# Fitting a nanobody to a single-stranded DNA binding protein

This site on the single-stranded DNA binding protein from Palmaria poses a mixed chemical problem. Its strands and loops set greasy and aromatic side chains among charged ones, so a binder must cover nonpolar surface while finding partners for the polar groups it takes out of water.

Target sequence: MNLSCLTVQIVTWPKQYINKNQQKISSCIVRIPNAIEGCEHCYFHAIAKGDVETQLSGLYEKGDYLIIEGYFKLQKVVGNNLELNIIILQVSPITLE

Starting nanobody: QVQLQESGGGSVQAGGSLTLSCAASGYTSSIDSMGWFRQAPGKENEGVAAINDFFGTTTYADSVKGRFTISRDNAKDTVYLRMNSLKPEDTAIYYCASSPGLGYDKDDFVYWGQGTQVTVSS

Predicted complex (target, then binder):
Amino acid sequence: MNLSCLTVQIVTWPKQYINKNQQKISSCIVRIPNAIEGCEHCYFHAIAKGDVETQLSGLYEKGDYLIIEGYFKLQKVVGNNLELNIIILQVSPITLE
Amino acid sequence: QVQLQESGGGSVQAGGSLTLSCAASGYTSSIDSMGWFRQAPGKENEGVAAINDFFGTTTYADSVKGRFTISRDNAKDTVYLRMNSLKPEDTAIYYCASSPGLGYDKDDFVYWGQGTQVTVSS
């Protein structure tokens, strides 16, 4: 398991849905802030399940910065291609108080 | 609920072209990705192409790259599959599907049309 702790910005509204395996999913696109200047390719599909799913969809909005703990996973997608997604295990707000 | 309706299927000779359309209706604001899947006789359902709202990015099966183009008309919640240089092995029932998510994981495509037949004769 490749466990990572990242500061990210949410760039799409988190959305909830139930997939065909009856799992409750919350997902959005995140970007890694302060990546290489001009690098708009530092976007990732972030996926949350369980209690974290409820936190992501209920407490965070497009534009928010947060700390995520999770791992990267190669997923088979349409056309049998592989996409690199982030599976979120834990979220934390960025609070400097 | 979301309903999907395909159209544009039919029979063509090898080398020909067809354009499939898929119109979404109902609670379409919940849809972030749309795509096309196909099932040939005796084969498993396979993903052909998909497109999402974020940057308008796309994915294609290797077998159709350069021949098929997926596009989306957001004003009408319609997705198209332009199929050129058709081969007999493209013969299948083509299904439109949609996902609330921005990824292309086939398990997240939860709304499905009833399918439209495409037949390519040699």
């Amino acid at each position: 398991m490749n466990l990572s702790c990242l500061t990210v910005q949410i760039v799409t509204w988190p959305k909830q849905y139930i997939n065909k395996n009856q799992q409750k999913i919350s997902s959005c696109i995140v970007r890694i802030p302060n990546a290489i200047e001009g690098c708009e390719h530092c976007y990732f599909h972030a996926i949350a399940k369980g209690d974290v799913e409820t936190q992501l969809s209920g407490l965070y909005e497009k534009g928010d910065y947060l700390i995520i703990e999770g791992y990267f996973k190669l997923q088979k997608v349409v056309g049998n291609n592989l996409e690199l997604n982030i599976i979120i295990l834990q979220v934390s707000p960025i609070t400097l108080e | 609920q979301v309903q999907l309706q395909e159209s544009g299927g039919g029979s063509v000779q090898a080398g020909g072209s067809l354009t499939l359309s898929c119109a979404a209706s109902g609670y379409t604001s919940s849809i972030d990705s749309m795509g096309w899947f196909r099932q040939a006789p005796g084969k498993e359902n396979e993903g052909v192409a998909a497109i999402n709202d974020f940057f308008g990015t796309t994915t294609y099966a290797d077998s159709v790259k350069g021949r098929f183009t997926i596009s989306r008309d957001n004003a009408k919640d319609t997705v198209y599959l332009r199929m050129n240089s058709l081969k007999p092995e493209d013969t299948a029932i083509y299904y439109c599907a949609s996902s609330p998510g921005l990824g292309y994981d086939k398990d997240d495509f939860v709304y499905w049309g009833q399918g439209t037949q495409v037949t390519v004769s040699s």

Nothing here is measured: the structures are predictions, and every binding outcome is inferred from them. Numbering runs sequentially along each chain, without an antibody scheme. Each mutant is made from and compared with the incumbent, the best nanobody so far.

## CDR3 along the target's strands

What does Tyr104Pro do in the binder's CDR3?

Prediction: Computed binding goes down. Tyrosine lies against target Val77, Val78 and Glu83 and shares a backbone hydrogen bond with Val78. Proline meets target His45, Gln75, Glu83 and Asn85, and despite new contacts elsewhere, binder Phe37, Ala50 and Thr59 lose interactions with Val78. Proline's missing amide hydrogen probably disrupts the backbone pairing.

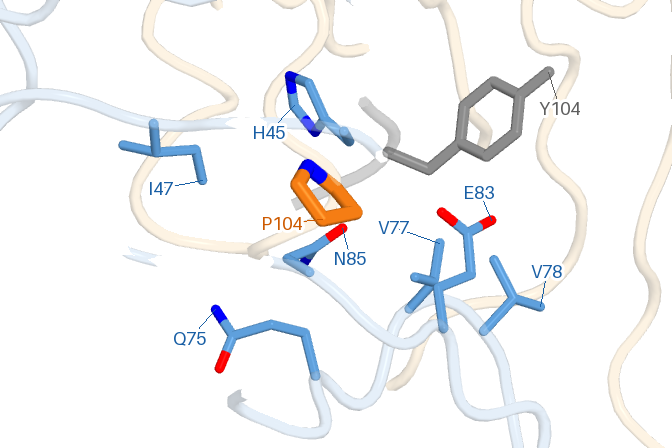
Tyr104Pro, with the old side chain gray, the new one orange, and target residues including His45, Val78 and Glu83 blue. In every panel, a dashed line is a polar contact in that particular model; some don't hold up in repeat predictions, and the text doesn't count them.

How does Asp105Tyr/Asp107Trp/Val110Leu fare?

Prediction: This mutant ranks lower. In the incumbent, the aspartates hydrogen-bond to target Gln75, Lys20 and Asn21, and the valine touches target Asn19. The mutant cannot be placed reliably; bulkier groups may suit this polar patch poorly.

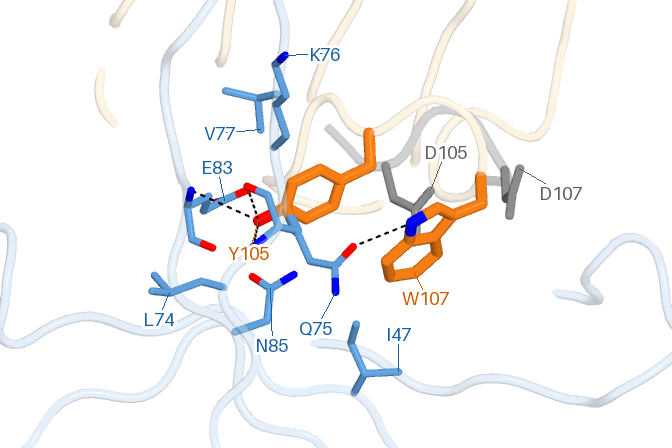
Asp105Tyr/Asp107Trp with target residues including Gln75, Val77 and Glu83.

## CDR1 and target Lys15

Does Ser30Ala make a difference?

Prediction: It is predicted to be harmful. Serine only grazes target Lys15, which does not explain why the mutant has no dependable binding pose.

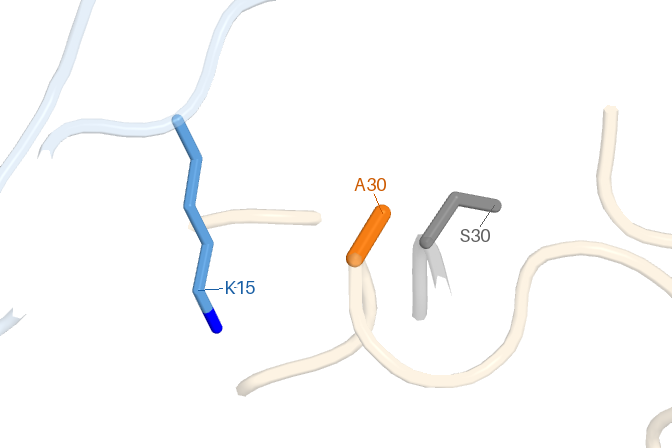
Ser30Ala beside target Lys15.

What follows from the charge reversal Asp32Lys?

Prediction: Computed binding falls. Aspartate forms a salt bridge with target Lys15, whereas lysine finds no lasting partner, plausibly because the two positive charges repel.

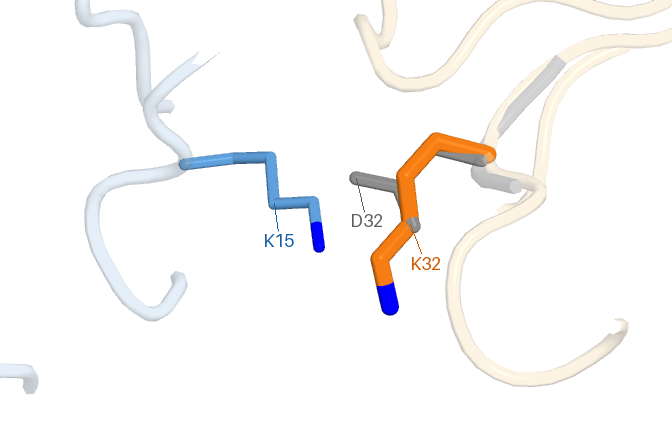
Asp32Lys beside target Lys15.

## Around target Val78 and Tyr17

Where does Gly101Ile/Tyr104His/Phe109Tyr rank?

Prediction: It ranks far lower. The original aromatic residues both cover target Val78, while the glycine skims target Tyr17 and Ser27. Crowding or added polarity could be responsible, but the mutant's placement is uncertain and the effects cannot be separated.

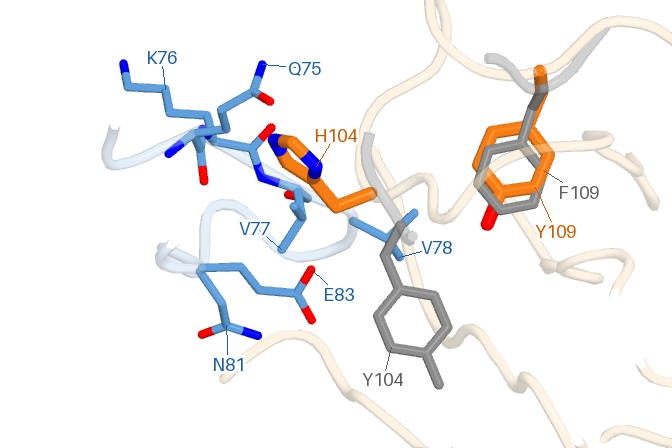
Tyr104His/Phe109Tyr laid onto the earlier design's pose, near target Val77, Val78 and Glu83.

What happens with Asp108Leu?

Prediction: The mutation is expected to be harmful. Aspartate rests against target Tyr17 and hydrogen-bonds to it. Leucine's side chain cannot make that bond, which may be why no convincing complex emerges.

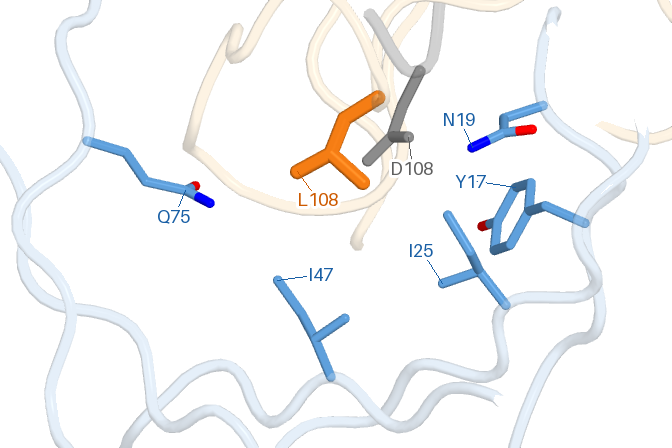
Asp108Leu with target residues including Tyr17, Asn19 and Ile25.

How does Thr59Lys/Gly101Glu/Tyr104Thr compare?

Prediction: Computed binding drops sharply. Binder Thr59 originally hydrogen-bonds to target Asn81 and the Val78 backbone; binder Tyr104 also holds Val78, and Gly101 lies near target Tyr17. Long charged side chains may fit badly here, though no trustworthy pose is available to check.

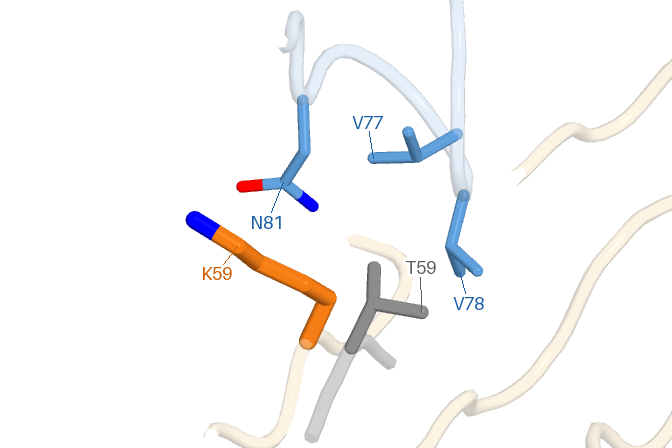
Thr59Lys with target Val77, Val78 and Asn81.

What is the effect of Phe55Leu/Thr59Tyr/Pro100Tyr?

Prediction: The mutant ranks below the incumbent. It replaces the phenylalanine against target Tyr43, the threonine bonded to target Val78 and Asn81, and the proline against target Tyr17. Its geometry is unresolved, and any of these changes could matter.

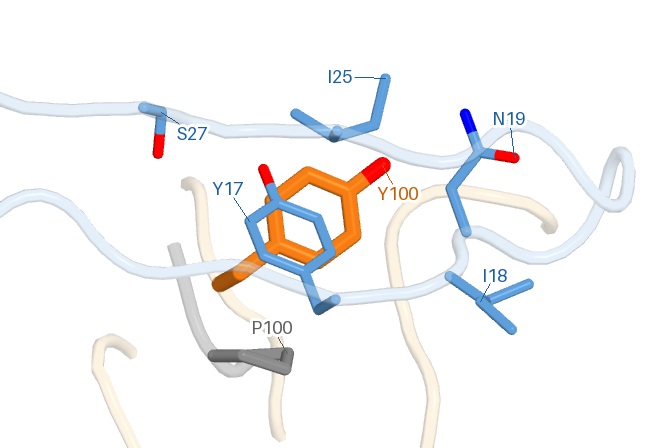
Pro100Tyr laid onto the earlier design's pose, near target Tyr17, Asn19 and Ser27.

## The patch around target Tyr43

What does Ser30Arg/Phe54Val/Phe55Leu do?

Prediction: The combination is predicted to be very harmful. Binder Phe54 originally nestles among target Val11, Thr12, Ile29 and Tyr43, with Phe55 also against Tyr43. The mutant has no reliable placement. Smaller side chains may leave this patch uncovered, and arginine may repel target Lys15.

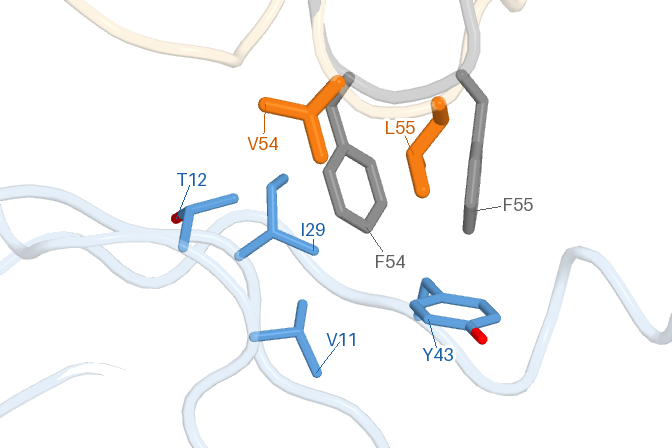
Phe54Val/Phe55Leu with target Val11, Thr12, Ile29 and Tyr43.

## The middle of CDR3

How does Gly101Ser fare?

Prediction: Computed binding goes up, and this mutant becomes the incumbent. Where glycine only skims the surface, serine sits against target Tyr17 and hydrogen-bonds to target His45. A small hydroxyl-bearing side chain seems to reach a partner without crowding.

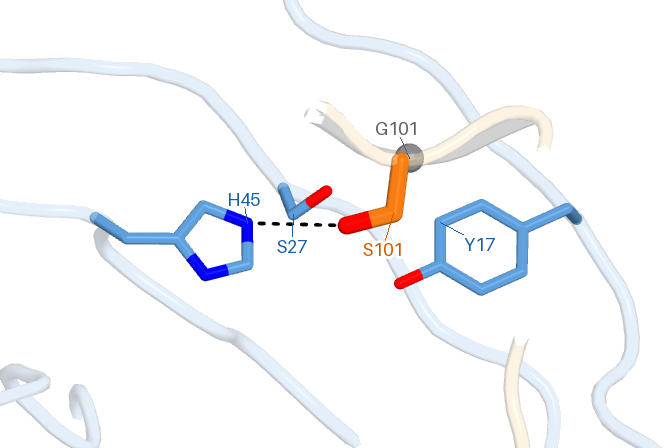
Gly101Ser with target Tyr17, Ser27 and His45.

What comes of Tyr104Leu?

Prediction: It is predicted to be harmless, ranking about level, so the incumbent stays. Leucine gives up packing against target Val78 but keeps the backbone bond to it and the contact with Val77. Its backbone also bonds to target Glu83, and binder Asp105 gains a bond to target Gln75. The aromatic ring appears dispensable.

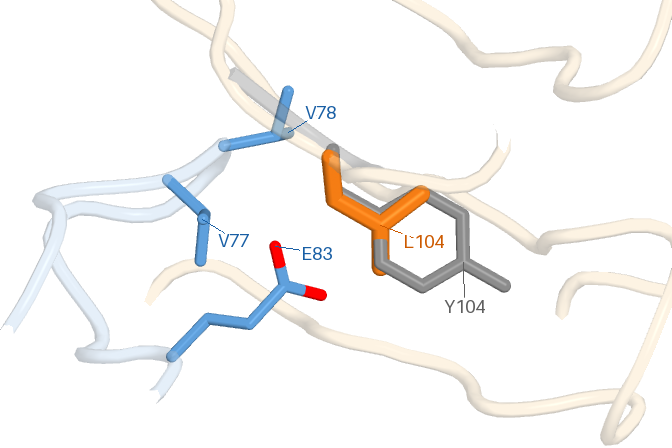
Tyr104Leu with target Val77, Val78 and Glu83.

What follows from the charge reversal Lys106Glu?

Prediction: The mutant ranks higher and is carried forward. Lysine has no persistent target contact, while glutamate leans against target Val78. That added packing may help; no salt bridge at this position explains a preference for negative charge.

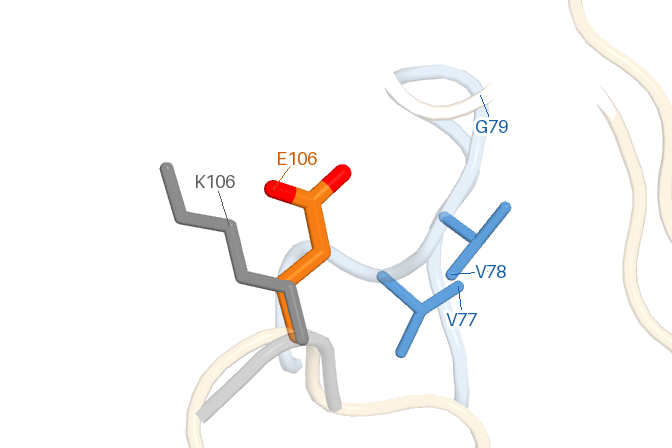
Lys106Glu with target Val77, Val78 and Gly79.

Does Gly103Asn make a difference?

Prediction: Computed binding declines. Glycine lightly brushes target His45 and Glu83. Asparagine presses against His45, but the hydrogen bonds from binder Ser101 to His45 and from the binder's Tyr104 backbone to Glu83 disappear. The added side chain apparently displaces more useful interactions.

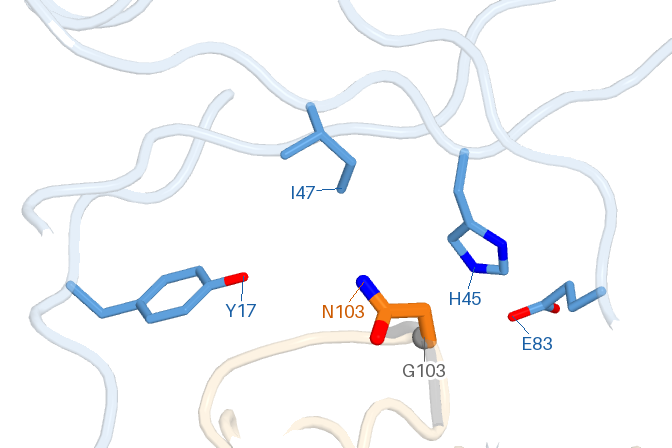
Gly103Asn with target Tyr17, His45, Ile47 and Glu83.

Where does Asp108Thr rank?

Prediction: It ranks much lower. Threonine loses aspartate's hydrogen bond to target Tyr17 and scarcely reaches that residue. Binder Tyr104 also loses its packing against target Val78, and binder Asp107 its bond to target Asn21. Together with the leucine result, this suggests that the carboxylate's reach and bonding help position the loop.

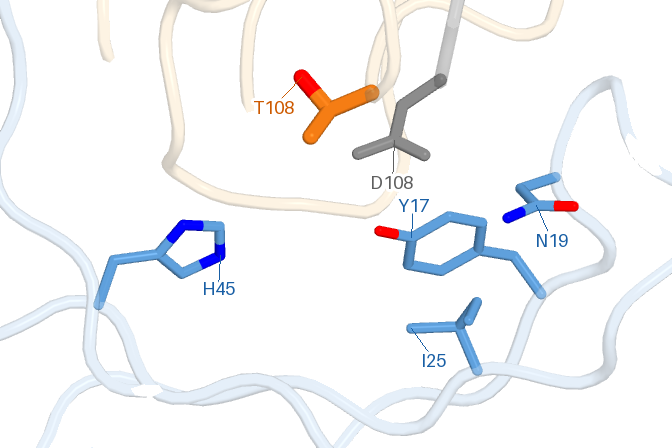
Asp108Thr with target Tyr17, Asn19, Ile25 and His45.

## CDR1 and CDR3 together

What happens with Ser30Tyr/Asp32Gly/Tyr104Gln?

Prediction: The set is predicted to be helpful and joins the incumbent. Binder Tyr30 hydrogen-bonds through its backbone to target Lys15 and also bonds to the target's Gln16 backbone, while Gly32 gives up the Lys15 salt bridge. Binder Gln104 keeps its contact with target Val77 and its backbone bonds to Val78 and Glu83. Binder positions 37 and 104 stop covering Val78, but Asp105 gains a bond to target Gln75. The new bonds may outweigh the losses, though no single mutation can be credited.

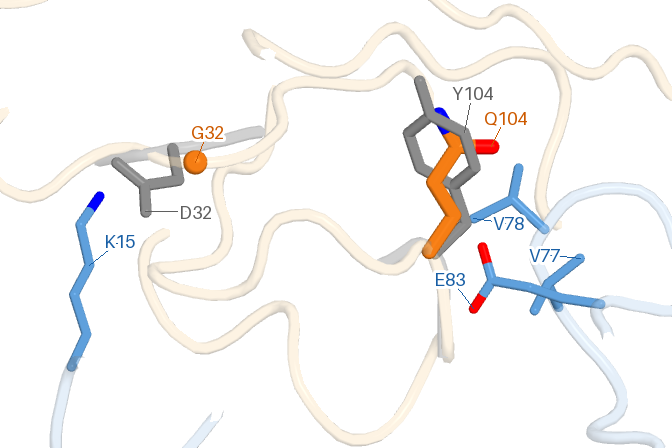
Asp32Gly/Tyr104Gln with target Lys15, Val77, Val78 and Glu83.

How does Tyr30Ser/Gly103Asn/Asp107Asn compare?

Prediction: Computed binding goes down. Binder Ser30 keeps the bond to target Lys15 but not to Gln16. Binder Asn107 retains backbone pairing with target Lys20 but loses the salt bridge to it and the bond to target Asn21. Binder Asn103 again meets target His45 as Ser101 loses its bond there, and Gln104 lets go of target Val77 and Glu83. The earlier single mutant suggests that Gly103Asn contributes.

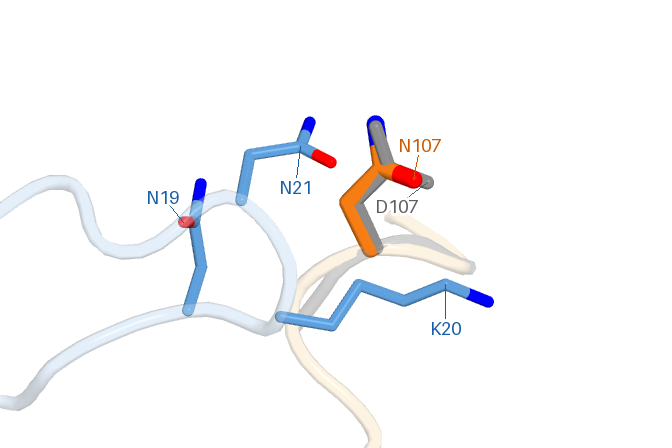
Asp107Asn with target Asn19, Lys20 and Asn21.

## The whole interface

The best design overall carries Ser30Tyr/Asp32Gly/Gly101Ser/Tyr104Gln/Lys106Glu. It ranks far higher than the starting nanobody, and its interface is predicted with moderate confidence.

Final nanobody: QVQLQESGGGSVQAGGSLTLSCAASGYTSYIGSMGWFRQAPGKENEGVAAINDFFGTTTYADSVKGRFTISRDNAKDTVYLRMNSLKPEDTAIYYCASSPSLGQDEDDFVYWGQGTQVTVSS

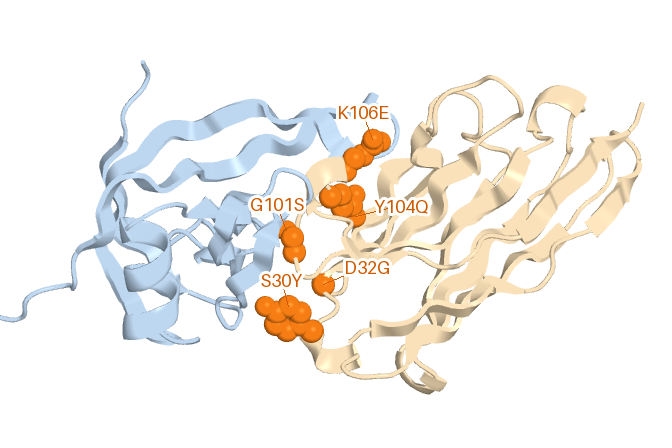
The final complex, with the target pale blue, the binder pale orange, and side chains that differ from the start as orange spheres.

The predictions favor a CDR3 with well-placed polar groups: serine at 101 for target His45, aspartate at 108 for target Tyr17, and glutamate at 106 beside target Val78. At binder position 104, backbone pairing with Val78 seems to matter more than an aromatic ring, since tyrosine, leucine and glutamine all preserve it.

On the weaker evidence of combined mutations, they also favor binder phenylalanines at 54 and 55 over the target's Tyr43 patch, threonine at 59 for target Val78 and Asn81, aspartates at 105 and 107 for target Gln75 and Lys20, and tyrosine at 30 together with glycine at 32.

In the binder, they disfavor proline at 104, lysine at 32, alanine at 30, asparagine in place of Gly103, and leucine or threonine in place of Asp108. Above all, they favor additions that leave CDR3's existing hydrogen bonds intact.